User: The target is a DUF4176 domain-containing protein: MSEKLYPLGTVVYLKEGTEKLMIIGRGVVYQDQETNSEMFVDYMGCLYPSGINPNNTIFFNQENIDRVVFKGFVDEEEERFIEIYQNWEKSLSIPKKKID

The starting nanobody, numbered sequentially along its chain, is: EVQLVESGGGLVQPGGSLRLSCAASGFTINAFDAIHWVRRAPGKGEELVARITLINGATYYADSVKGRFTISADISKNTAYLQMNSLRVEDTAVYYCARSPAFRTIFDPPNPFQHWGQGTLVTVSS

Structure prediction before any mutation:
């Protein structure tokens, strides 16, 4: 039921994390070191409130989130994006990377 | 014009060292780039030698060079490097650097390696 991605701009704490992260990317595909193939994660986040830099950008998935501090902006474009994402995820065309 | 320019190749004896440079022109190397070193030896296809993903510093090395080669980047100089130590005759090749985005969204098409320039020849012989 609550399988929807959180909107961009959402601020969270991760399990075992002590710092707030802001969601700045979703459905992120990258070349994985272990498999040497494409994999994806739900989210790319940066430290709140300082923002993006190479040392503070973190990949994570829905199951890594401990608590939502602030839920980001939602409009009709966001609703359409979520529908497309859910349909793509059902196809499982690129494997999801588990993040510990 | 967007280009990567390789330099630093040359003739070296086995066991020697060389440092290759990959200077970017027409764009700025940033956290969202991955830089690759690819080599082509005579009579062989292309081999991915090393990659650095700048957003998290993750590196990859081919088994044939692991422990001997080190990839790095200096964003302030807009340049990536390949430090090659303990060189062997089998490392003889033309070395190319290439850029790709470090990541994409699930809706974007895959990004192939991009090669800019002529490469730099490394010859290892006694």

Model: All structures and binding effects here are computed predictions, not measurements.

User: Is the G-for-A, I-for-F mutant, A31G plus F103I, a stronger binder?

Model: Ala31 in CDR1 and Phe103 in CDR3 have no assignable contacts, since the starting design lacks a reliable pose. The mutant is predicted to be stronger and becomes the baseline. Gly31's backbone hydrogen-bonds to target Asn55, and Ile103 rests against the target's hydrophobic Val28 and Met44. Either mutation could be responsible.

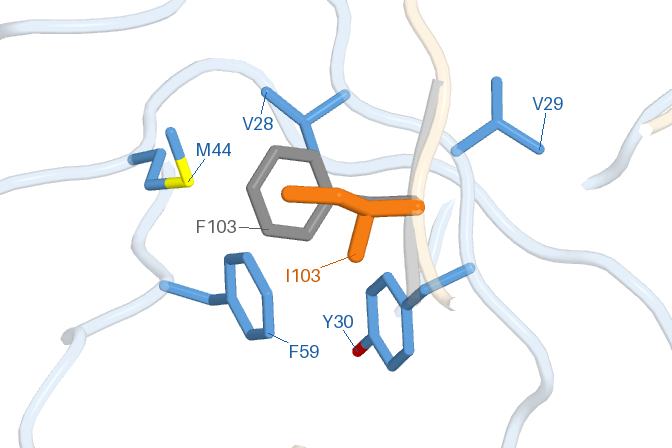
F103I beside target Val28 and Met44, with the old side chain gray, the new one orange and target residues blue. The close-ups each come from a single predicted structure, whose polar contacts are dashed; only those that persist from model to model count as bonds in the text.

User: What is the impact of G31E with R104I?

Model: Gly31 bonds to target Asn55, while CDR3's Arg104 lies against target Val29, pairs backbones with it and forms a salt bridge to Glu38. Predicted binding falls sharply, leaving no dependable pose. Losing the salt bridge and glycine's flexibility may both contribute.

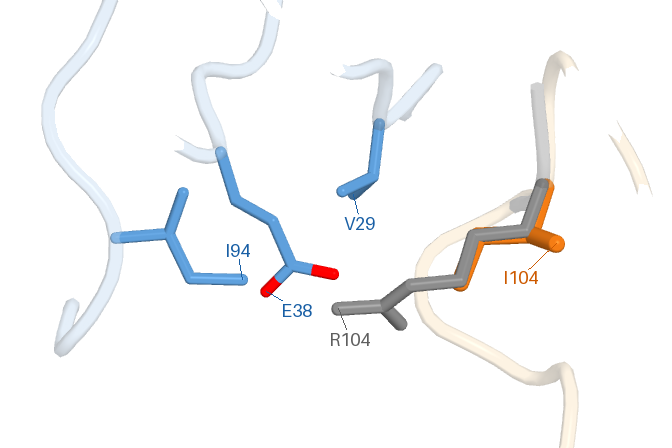
R104I with target Val29, Glu38 and Ile94.

User: Does R104V alone improve binding, or is it a liability?

Model: Arg104 engages target Val29 and Glu38, and replacing it is a predicted liability. Valine keeps both interactions with Val29 but cannot pair with Glu38, which suggests the charge matters. Binder Ile103 also trades target Val28 for Phe59.

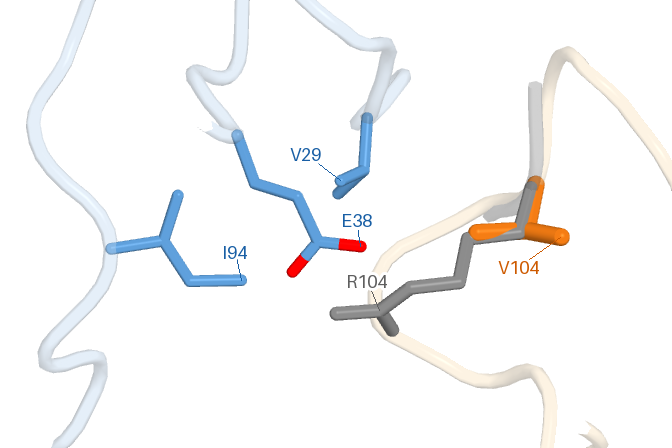
R104V with target Val29, Glu38 and Ile94.

User: I106Y: good idea or bad idea?

Model: Ile106 in CDR3 pairs backbones with target Gly27 and nestles against it, Tyr85 and Trp88. Bad idea; modelled binding drops. Tyrosine keeps the backbone bond but packs only against Trp88, so its large ring probably fits less well.

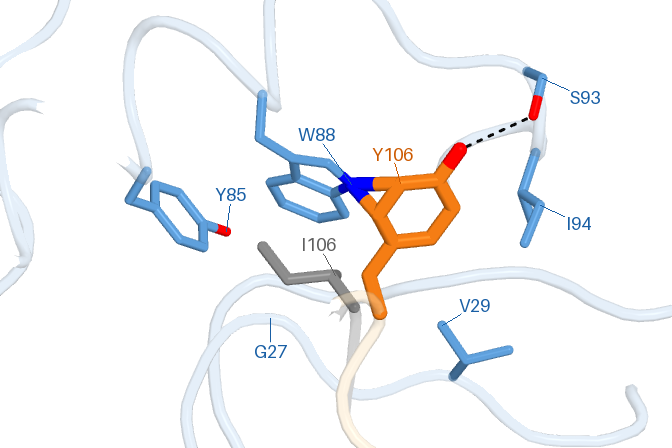
I106Y near target Gly27, Tyr85 and Trp88.

User: Does I106N retain, exceed or fall short of the baseline's binding?

Model: It replaces the same isoleucine, beside target Gly27, Tyr85 and Trp88, and is predicted to fall short. No reliable pose emerges. A polar amide likely suits this aromatic patch poorly.

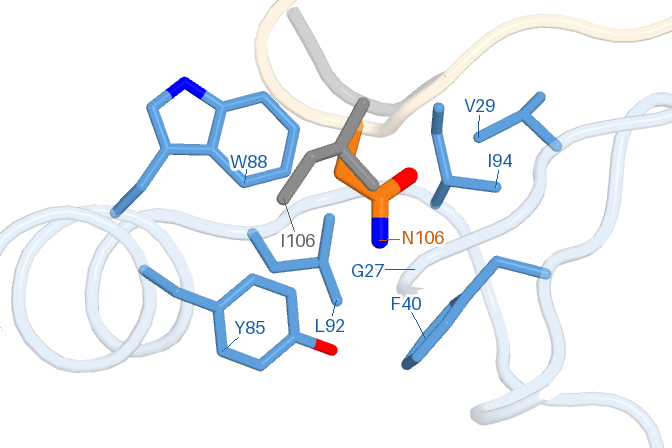
I106N near target Phe40, Tyr85 and Trp88.

User: N56D, T59I and I106V together: keep or toss?

Model: In CDR2, Asn56 bonds to target Gln31's backbone and Thr59 grazes target Asn36, while Ile106 occupies the aromatic patch. Toss; computed binding worsens. Asp56 and Ile59 make no lasting contact, although Val106 keeps isoleucine's partners and also touches target Val29 and Phe40. The lost Asn56 bond is a plausible cause, but is not isolated.

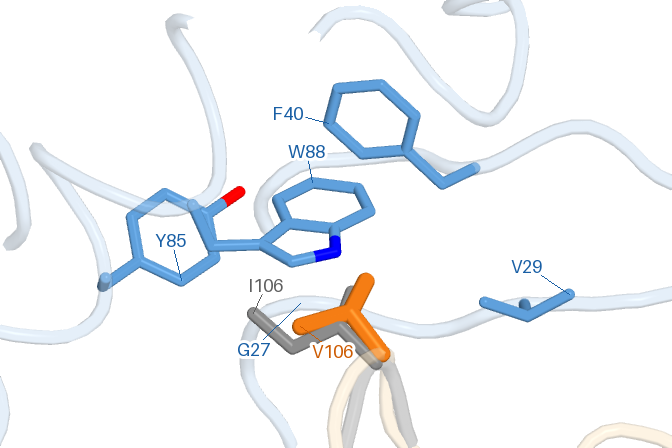
I106V among target Gly27, Val29, Phe40, Tyr85 and Trp88.

User: Is the mutant with G31P, F32R and R51Y stronger?

Model: Gly31 bonds to target Asn55, Phe32 covers target Ile52 and Pro54, and CDR2's Arg51 brushes target Gln31 and Asn36. The mutant is predicted to be far weaker, with no trustworthy pose. Proline may distort CDR1, and arginine would put charge against a hydrophobic surface, though the effects cannot be separated.

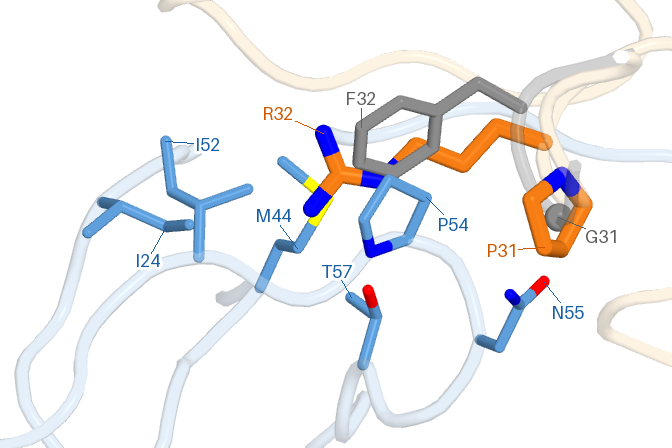
F32R and G31P overlaid on the baseline's pose, near target Ile52, Pro54 and Asn55.

User: How does F113I affect binding strength?

Model: Phe113 in CDR3 has no steady contact with the target. Predicted binding strength increases, making this the baseline. Ile113 has no steady partner either, so the contacts don't explain the gain.

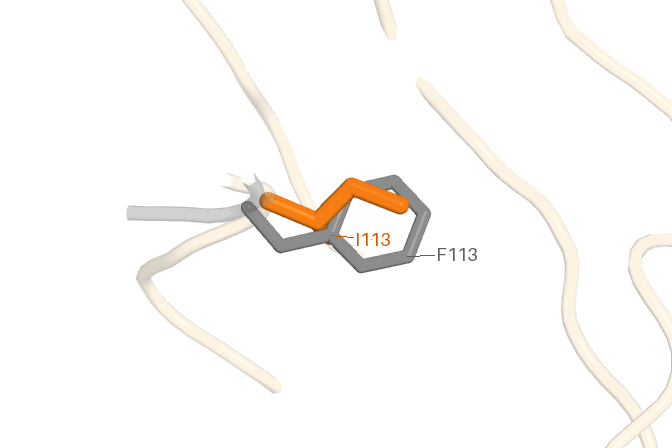
F113I, with no target residue close enough to draw.

User: Is P112T an improvement or a liability?

Model: Neighbouring Pro112 also sits off the interface. The mutation improves modelled binding and joins the baseline. Thr112 stays clear of the target, while binder Phe32 gains target Thr57 and binder Thr59 loses a hydrogen bond to target Asn36. Removing proline may let the loop settle differently.

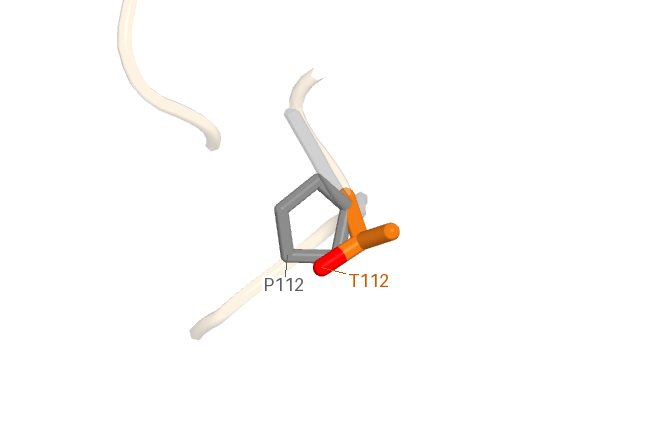
P112T, with no target residue within drawing range.

User: N56R: good or bad for binding?

Model: Asn56 hydrogen-bonds to target Gln31's backbone. Bad idea; expected affinity drops. Arginine lies against target Tyr30 and Phe59 instead, which apparently does not make up for the shorter side chain's bond.

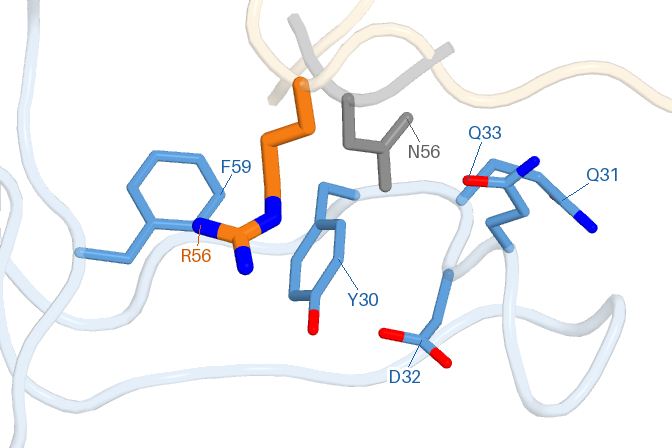
N56R near target Tyr30, Gln31 and Phe59.

User: Does I55L with D108E match, beat or trail the baseline?

Model: Ile55 in CDR2 touches target Phe59, while Asp108 in CDR3 has no stable partner. Predicted binding roughly matches the baseline, which stays unchanged. Leu55 adds target Tyr30, and Glu108 remains unengaged. Both mutations preserve side-chain character, perhaps explaining the tolerance.

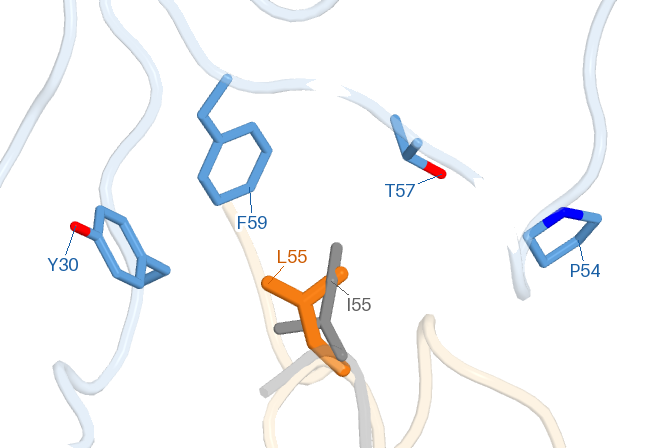
I55L near target Tyr30 and Phe59.

User: F32V, A58L and T105S: keep or toss?

Model: Phe32 contacts target Ile52, Pro54 and Thr57; CDR2's Ala58 meets target Gln31 and Gln33; CDR3's Thr105 skims target Arg26, Gly27 and Val29. Toss; predicted binding is much worse. Val32 loses its hold, Leu58 keeps only Gln33, and Ser105 just grazes Gly27. The hydrogen bonds from binder Gly31 and Asn56 also disappear. Valine may be too short to replace the ring, but all three could contribute.

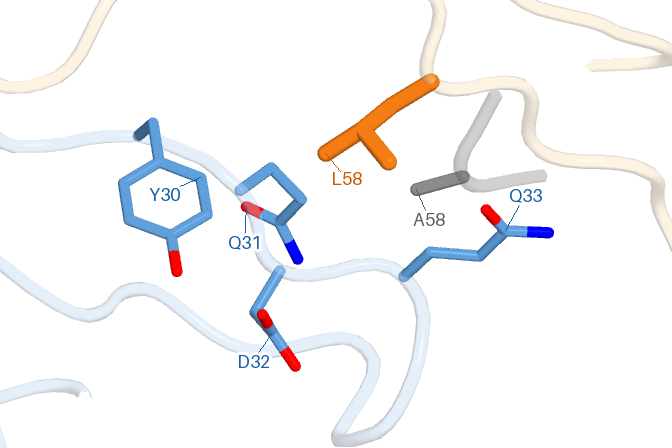
A58L near target Gln31 and Gln33.

User: Does T53S with S100G make a stronger binder?

Model: Thr53 in CDR2 leans on target Gln31, and Ser100 in CDR3 has no regular contact. The mutant is expected to bind about as well, so the baseline stands. Neither new residue holds the target, but new hydrogen bonds from binder Asn56 to target Gln33 and binder Thr59 to target Gln31 may offset lost packing.

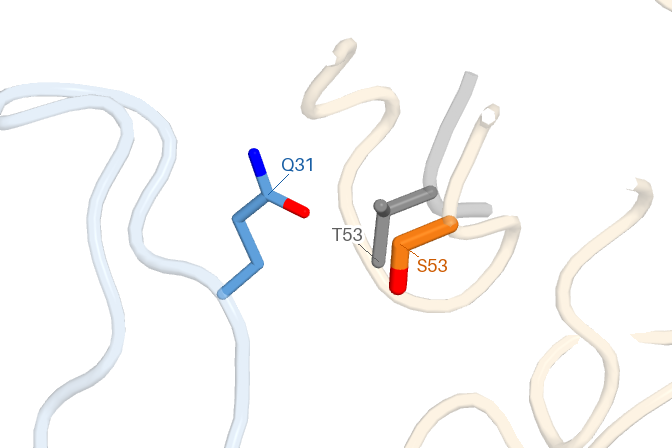
T53S beside target Gln31.

User: What is the impact of T53S with P109E and Q114D?

Model: Thr53 touches target Gln31, while CDR3's Pro109 and Gln114 lack steady contacts. Computed binding strength increases, and all three enter the baseline. Ser53 only brushes Gln31, and neither acidic residue engages the target. Packing shifts elsewhere: binder Ile55 takes over target Thr57 from binder Phe32, and binder Ile106 trades target Trp88 for Leu92. Since T53S brings no gain alongside S100G, the CDR3 mutations may help indirectly, though none is isolated.

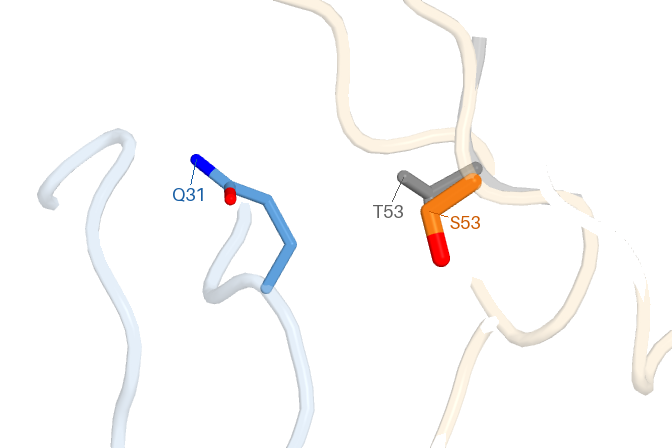
T53S in this triple mutant, beside target Gln31.

User: Does G57M help, or is it a liability?

Model: Gly57 in CDR2 scarcely reaches target Gln33. The prediction is neutral, so the baseline keeps glycine. Methionine makes the same glancing contact, suggesting its extra length goes unused.

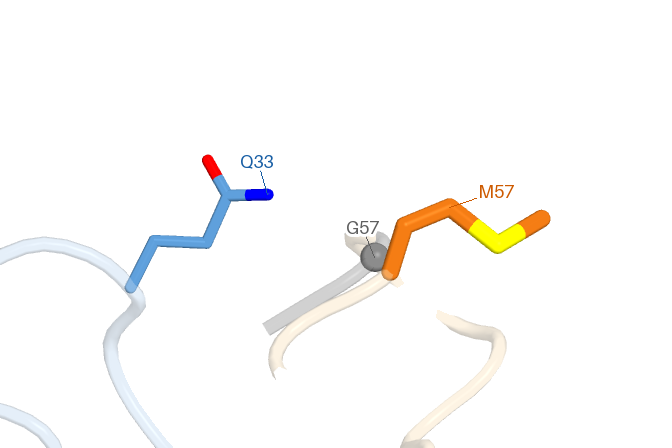
G57M beside target Gln33.

User: D33N, I55L and I106F: good idea or bad?

Model: CDR1's Asp33 has no stable partner, Ile55 touches target Thr57 and Phe59, and Ile106 fits among target Gly27, Val29, Phe40, Tyr85 and Leu92. Bad idea; predicted binding drops. Asn33 stays unengaged and Leu55 adds target Tyr30. Phe106 keeps its backbone bond but shifts toward target Phe81, Ile84 and Trp88, while binder Phe107 loses target Tyr85 and Trp88. The new ring may displace its neighbour, though the other mutations could also matter.

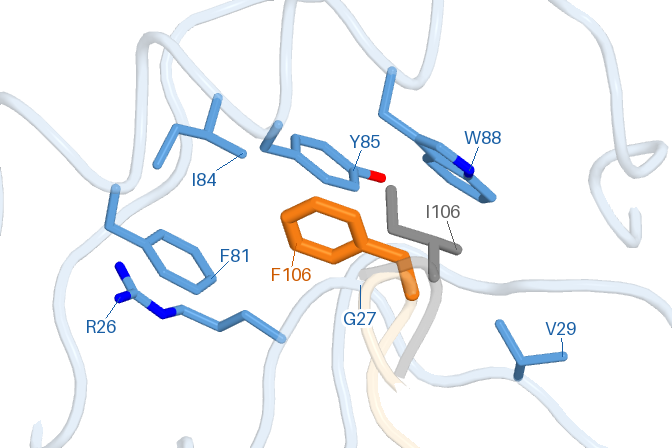
I106F near target Phe81, Ile84, Tyr85 and Trp88.

User: Which design is best overall?

Model: The baseline carrying A31G, T53S, F103I, P109E, P112T, F113I and Q114D has a confidently modelled interface and far better predicted binding than the start.

Its sequence is: EVQLVESGGGLVQPGGSLRLSCAASGFTINGFDAIHWVRRAPGKGEELVARISLINGATYYADSVKGRFTISADISKNTAYLQMNSLRVEDTAVYYCARSPAIRTIFDEPNTIDHWGQGTLVTVSS

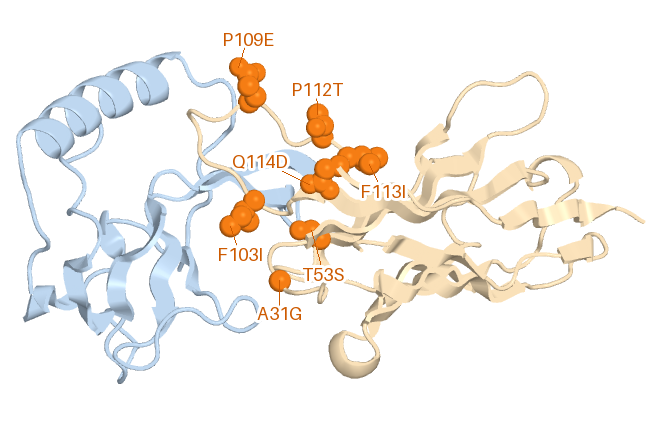
The final complex, with the target pale blue, the binder pale orange and side chains that differ from the start as orange spheres.

User: What does this target want from a binder?

Model: The predictions favor a CDR3 whose backbone at positions 104 and 106 pairs with target Val29 and Gly27. Around that pairing, hydrophobic Ile103 meets target Val28 and Met44, positive Arg104 reaches target Glu38, and medium-sized, aliphatic Ile106 leaves room for Phe107 against target Phe81, Tyr85 and Trp88.

In CDR1, they favor small Gly31 beside target Asn55 and aromatic Phe32 over target Ile52 and Pro54. In CDR2, they favor an aliphatic residue at 55 against target Phe59, and Asn56 bonding to target Gln31's backbone. Changes off the interface at binder positions 112 and 113 also improve predicted binding.

They argue against removing the charge at binder position 104, putting polar or aromatic residues at 106, or placing a charge at 56. Replacing Gly31 or Phe32 also looks risky, although that evidence comes only from combined mutations.